A minibinder against Mu-like prophage protein gp16

A binding site that mixes nonpolar side chains with carboxylates poses a double problem: a partner must cover the greasy surface without leaving charged groups buried and unpaired. Mu-like prophage protein gp16 from Rhodobacterales presents such a site, largely helical, to a 66-residue minibinder. All structures and binding effects here are model predictions, and experiments might show otherwise.

Target sequence: MSLTKPQYAVMAIARKKLGMSDDEYRSALTLIADVTSTTELDQEGFEAMMGYFEWRGFVPEKAKGPNYGKRPGMASFAQLELIRTLWSEYTDRKGDEASLTKWLERTFKITSPRFLTMTDARKAITALKAMKSRAA

Starting binder sequence: MSKKEEFIKEAYDFLKSIPDSPLKLYFFRQLEKVAKNDDDDDDDFKKLKKDFNEFRKQYLKKKKKQ

In silico complex, binder last:
């Protein structure tokens, strides 16, 4: 069983973030997964490589909050994730989905990030960037 | 039993006692590689031993906070 496109992408991202040369990467494939190229990996080999990357300090990017899917006129998942990232940075990692929701409720009169419009998401991003810059 | 063999047995026993994870699989595979090597003073074994001891320490510390 070969890897999926997202799995190949994660391998490339990890390699780049860890600064692995071709030689270092191929040595890791041989040592950990007993293969000579990424295309030879199976699911178990992929998992072992992810363990190695994690040990070296690579933490895959995890979603910071819910994905509500595609909803016409509403904030995209990418916009929500950027907002969540800016909120985390502004609050020095103390903020969470609940505190963000309260800020959005006060600022945009919505009860959940689920109801944030595309337009208001852009405004929120601009506001949070300004707030974060002033708190620096 | 050599000190290397004692360590490998203890490390296997520890790994078997914890939930499956990518880190667990990585260390299992590294232990297998080292177990096939007859050289007890192998630099690869020394590095693995250091890494595994740190992993175990971190895991036990995290579990105590739960």
């Amino acid at each position: 069983m070969s890897l999926t496109k997202p799995q190949y992408a994660v391998m490339a991202i990890a390699r780049k973030k860890l600064g692995m040369s071709d030689d270092e990467y191929r040595s890791a494939l041989t040592l950990i997964a007993d293969v000579t190229s990424t295309t030879e990996l199976d699911q178990e080999g992929f998992e072992a490589m992810m363990g190695y990357f994690e040990w070296r300090g690579f933490v895959p990017e995890k979603a910071k909050g819910p994905n509500y899917g595609k909803r016409p006129g509403m904030a995209s998942f990418a916009q929500l994730e950027l907002i969540r990232t800016l909120w985390s940075e502004y609050t020095d990692r103390k903020g969470d989905e609940a505190s963000l929701t309260k800020w959005l409720e006060r600022t945009f009169k919505i009860t959940s990030p689920r109801f944030l419009t595309m337009t208001d998401a852009r405004k929120a991003i601009t506001a949070l960037k300004a707030m974060k810059s002033r708190a620096a | 039993m050599s000190k290397k063999e004692e360590f490998i047995k203890e490390a296997y026993d520890f790994l078997k006692s914890i939930p499956d994870s990518p880190l667990k699989l990585y260390f299992f595979r590294q232990l297998e590689k080292v177990a096939k090597n007859d050289d007890d003073d192998d630099d690869d074994f020394k590095k693995l031993k250091k890494d595994f001891n740190e992993f175990r320490k971190q895991y036990l510390k995290k579990k105590k906070k739960q």

The binder's second helix supplies most of the starting interface. Its Pro22, Leu23, Leu25, Tyr26 and Phe27 lie along the target helix that runs from Glu44 to Trp55, while its Arg29 and Lys33 reach the target segment from Leu31 to Asp34. From the binder's third helix, Asp51, Glu54 and Phe55 gather around target Trp55. Each mutant is made from, and compared with, the best design so far, called the working design.

Mutating binder Glu54 to Lys is predicted to be neutral. Either side chain rests against target Trp55, which suggests that the contact uses the methylene groups they share and is indifferent to charge. The working design keeps Glu54.

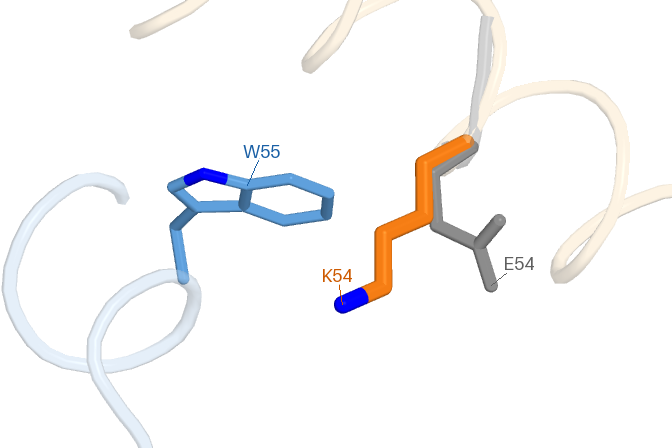
Binder Glu54 to Lys beside target Trp55, with the old side chain gray, the new one orange and the target blue. Only one of the repeated predictions is pictured each time, with dashes for its possible hydrogen bonds; the text counts only contacts that most of the models share.

With binder Leu25 changed to Ala, predicted affinity rises. Leucine touches target Glu44, Glu47 and Ala48; alanine keeps the latter two, and binder Arg29 also stops packing against Glu44. Lost contacts do not readily explain a gain, though a methyl group may let the helices settle together more comfortably. Ala25 is carried forward.

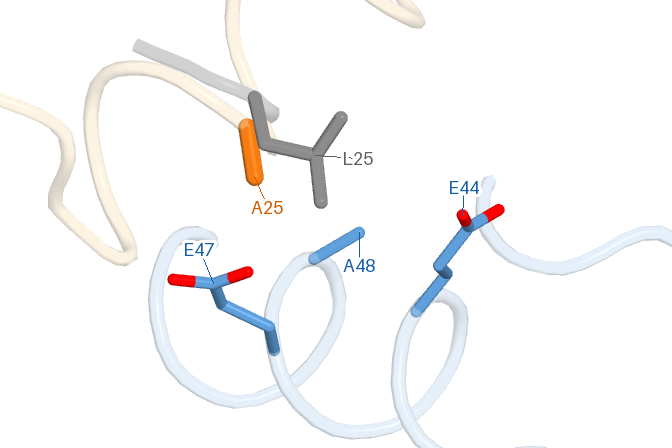
Binder Leu25 to Ala, with target Glu44, Glu47 and Ala48.

The binder Pro22 to Gly mutant is predicted to bind more weakly. The proline ring sits against target Glu47 and Met50, whereas glycine only grazes Glu47, Ala48 and Gly51. Removing the ring probably costs both nonpolar contact and backbone rigidity, and Pro22 stays.

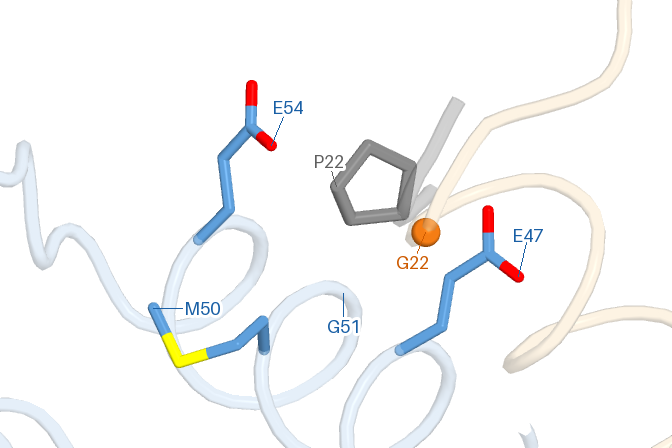
Binder Pro22 to Gly, with target Glu47, Met50, Gly51 and Glu54.

Changing binder Asp51 to Ile brings a large predicted loss. Aspartate lies against target Trp55, to which it also hydrogen bonds in the starting complex, and the mutant cannot be placed reliably on the target. A nonpolar group might seem a natural neighbor for tryptophan, but the indole also has an NH donor that isoleucine cannot satisfy. Asp51 is retained.

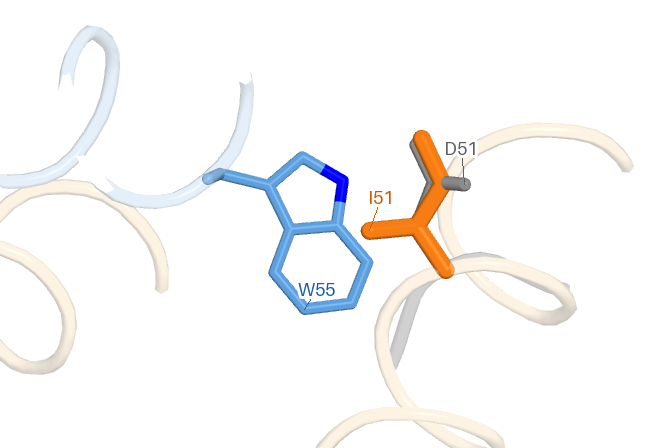
Binder Asp51 to Ile, overlaid on the earlier design's pose beside target Trp55.

Binder Arg29 to Gln is predicted to impair binding severely. Arginine donates a hydrogen bond to the backbone of target Ile32 and touches Ala48; with glutamine, no dependable complex emerges. Glutamine can also donate hydrogen bonds, so reach or positive charge may be what it lacks.

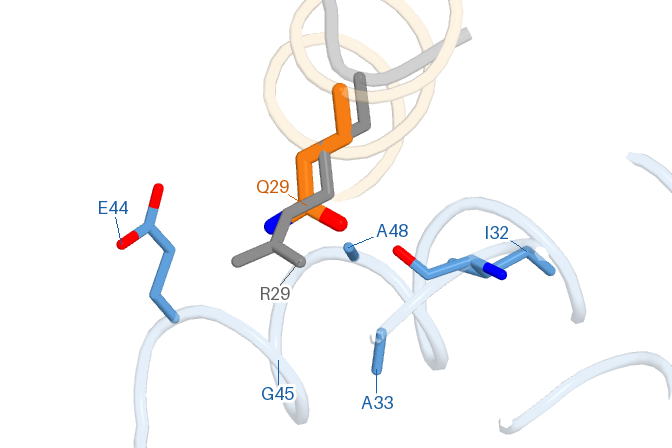
Binder Arg29 to Gln, with target Ile32, Ala33, Glu44, Gly45 and Ala48.

When binder Arg29 is mutated to Trp, predicted affinity falls steeply. The binding geometry becomes uncertain, leaving no new contacts to interpret. A rigid indole presumably cannot deliver its donor to the target Ile32 backbone as the flexible arginine does. Arg29 remains.

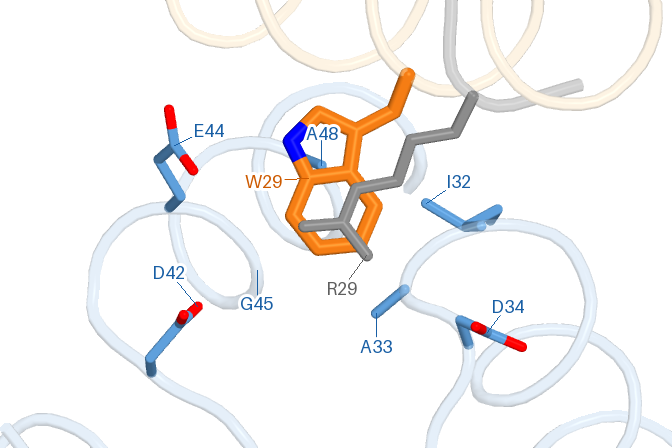
Binder Arg29 to Trp, with target residues including Ile32, Asp34, Glu44 and Ala48.

Binder Leu23 to Ile is predicted to be strongly deleterious. Leucine fits against target Gly51, Glu54 and Trp55, yet its isomer yields no well-defined complex and is discarded. Since the two are similarly hydrophobic, shape is the likely cause: isoleucine branches next to the backbone and may fit poorly over the glycine.

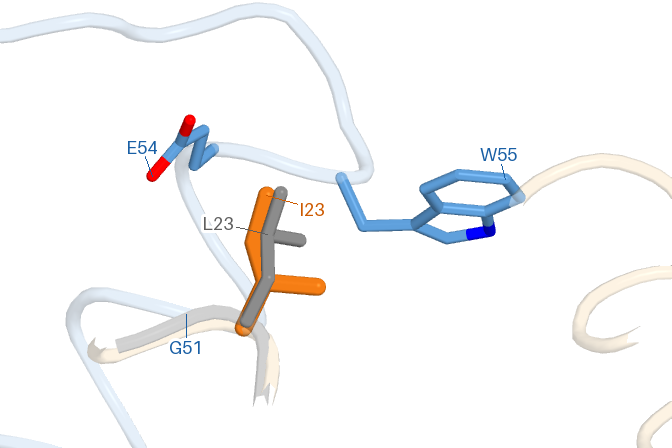
Binder Leu23 to Ile, overlaid on the earlier design's pose with target Gly51, Glu54 and Trp55.

The binder Asp20 to Arg mutant is predicted to bind more tightly. Aspartate at this loop position makes no lasting contact with the target, while arginine lies against target Glu47 and forms a salt bridge with it. Exchanging a like charge for a complementary one plausibly extends the interface at its edge. Arg20 joins Ala25 in the working design.

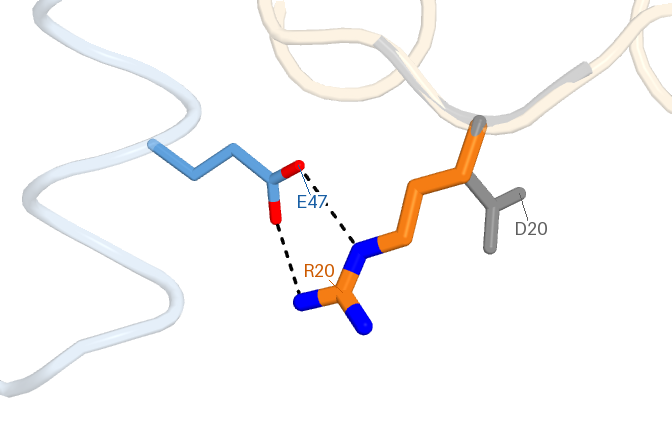
Binder Asp20 to Arg, with target Glu47.

Mutation of binder Leu23 to Glu gives a large predicted loss. Leucine's packing on target Gly51, Glu54 and Trp55 gives way to an uncertain arrangement. In the same place, a carboxylate would probably have to shed water next to the target's own acidic Glu54. The leucine is kept.

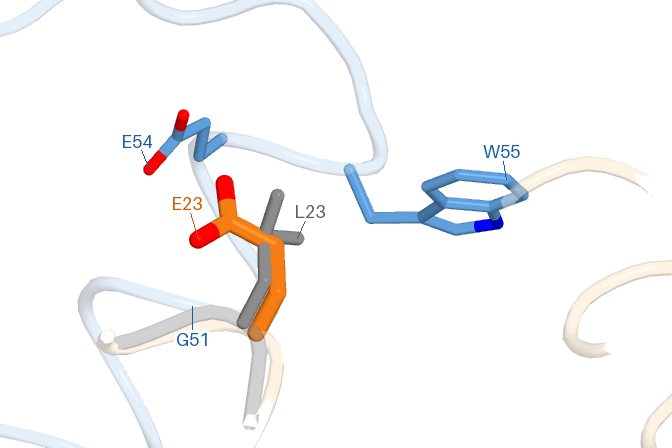
Binder Leu23 to Glu, superposed on the earlier design's pose with target Gly51, Glu54 and Trp55.

Predicted affinity falls sharply on changing binder Tyr26 to Val. Tyrosine spans target Ile32, Gly51, Tyr52 and Trp55, linking both segments of the site, and the valine mutant has no reliable binding mode. Valine is probably too short to cover this surface, and it is not adopted.

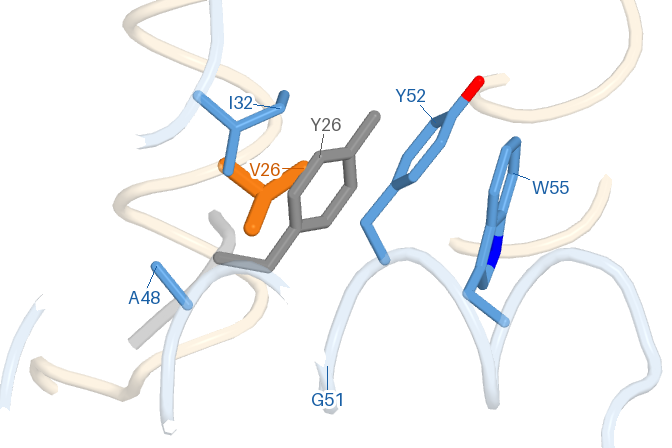
Binder Tyr26 to Val, with target Ile32, Ala48, Gly51, Tyr52 and Trp55.

The binder Arg29 to Tyr mutant is predicted to bind far more weakly. No trustworthy arrangement replaces the one in which arginine bonds to the target Ile32 backbone. Taken with glutamine and tryptophan, this suggests a need for a long, flexible, cationic donor, and the working design is unchanged.

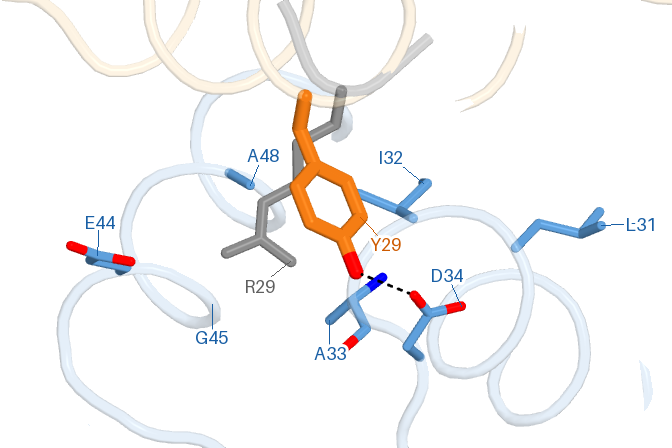
Binder Arg29 to Tyr, with target residues including Leu31, Ile32, Asp34, Glu44 and Ala48.

Binder Tyr26 to Ile is predicted to impair binding greatly. The mutant lacks a convincing placement, so nothing can be seen to replace the ring's contacts with target Ile32, Gly51, Tyr52 and Trp55. One more carbon than valine is apparently no substitute for a broad aromatic face. Tyr26 stays.

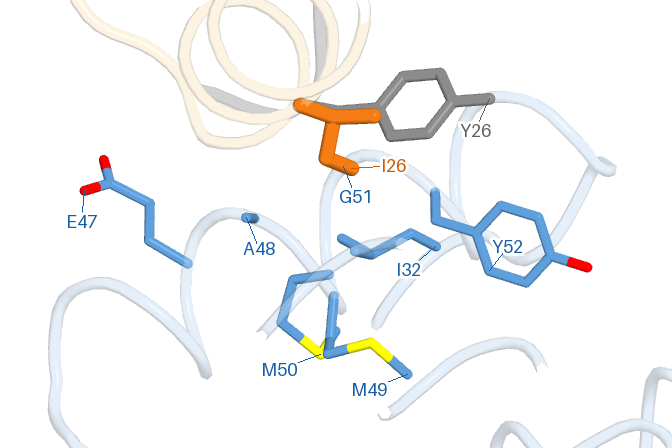
Binder Tyr26 to Ile, overlaid on the earlier design's pose with target residues including Ile32, Ala48, Gly51 and Tyr52.

For binder Leu23 to Tyr, the predicted loss is large. The complex is again poorly defined, and the ring may be too bulky for the space leucine occupies beside target Gly51, Glu54 and Trp55. A nearby tryptophan does not guarantee room for an aromatic partner. The mutation is dropped.

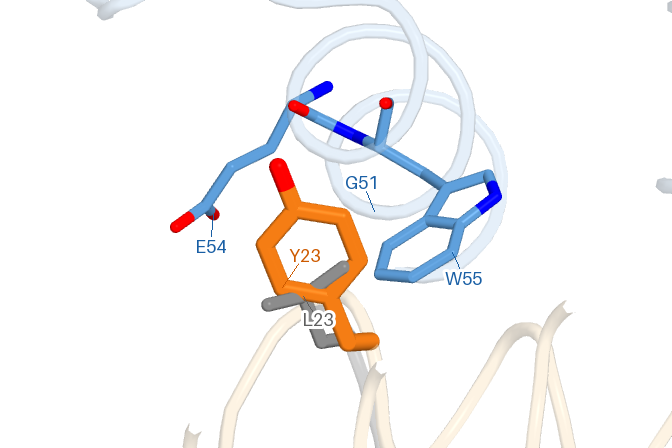
Binder Leu23 to Tyr, placed on the earlier design's pose with target Gly51, Glu54 and Trp55.

Changing binder Tyr26 to His is predicted to be highly deleterious. Histidine preserves a flat ring, but the mutant finds no assured position on the target. Smaller and more polar, it probably shares with valine and isoleucine an inability to fill the space between target Ile32 and Trp55. Tyrosine is retained.

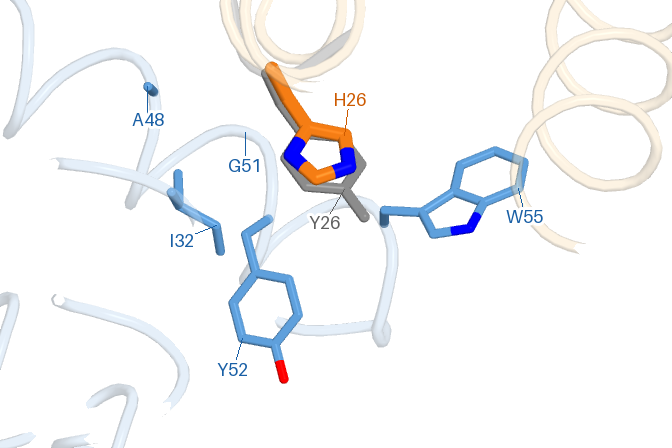
Binder Tyr26 to His, superposed on the earlier design's pose with target Ile32, Ala48, Gly51, Tyr52 and Trp55.

Binder Gln30 to Met is predicted to improve binding. Glutamine, on the second helix, only brushes target Leu31 and Ile32, whereas methionine packs against Leu31. Nearby, binder Lys33 recovers the salt bridge to target Asp34 seen at the start, and binder Arg29 loses touch with target Ala48. A flexible thioether likely suits this nonpolar patch better than an amide does. Met30 enters the working design.

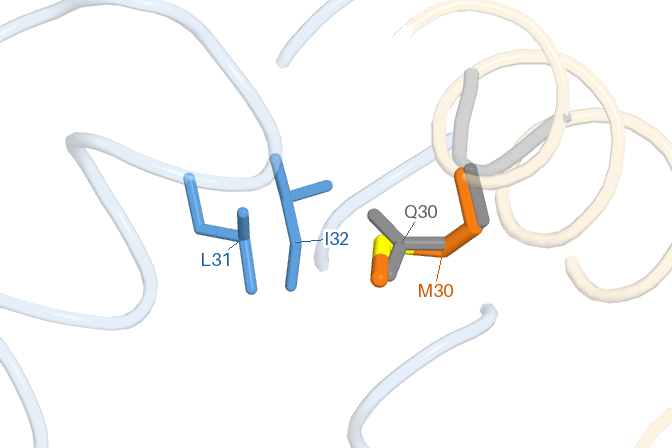
Binder Gln30 to Met, with target Leu31 and Ile32.

The binder Leu23 to Pro mutant is predicted to bind more weakly. Proline only skims target Gly51 and Glu54 and gives up Trp55, although binder Pro22 gains contact with target Glu54. The loss is milder than with isoleucine, glutamate or tyrosine, perhaps because a compact ring is tolerated near the start of a helix even though it underfills the site. Leu23 stays.

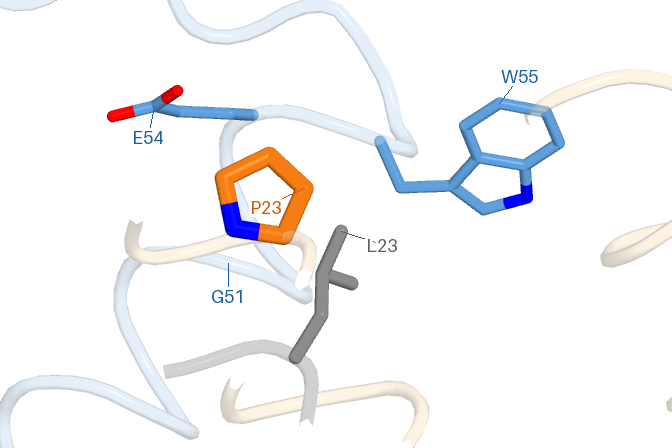
Binder Leu23 to Pro, with target Gly51, Glu54 and Trp55.

The best design overall combines Asp20 to Arg, Leu25 to Ala and Gln30 to Met. It is predicted to bind far more tightly than the starting binder, and its interface is modelled with confidence.

Final binder sequence: MSKKEEFIKEAYDFLKSIPRSPLKAYFFRMLEKVAKNDDDDDDDFKKLKKDFNEFRKQYLKKKKKQ

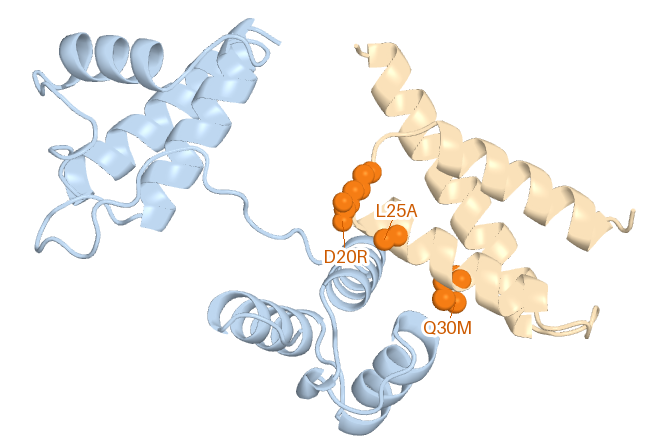
The whole final complex, with the target pale blue, the binder pale orange and the mutated side chains Arg20, Ala25 and Met30 as orange spheres.

Against this target, the predictions favor a closely fitted helix carrying leucine at binder position 23 over target Gly51 and Trp55, tyrosine at 26 spanning target Ile32 to Trp55, and arginine at 29 bonding to the target Ile32 backbone. On the next helix, binder Asp51 gives target Trp55 a polar partner. Around this center they favor proline at binder position 22, a small side chain at 25, methionine at 30 against target Leu31, and a positive charge at 20 facing target Glu47, while binder position 54 accepts either charge. They disfavor glycine at 22, isoleucine at 51, smaller side chains at 26, neutral replacements at 29, and changes of branching, size or charge at 23.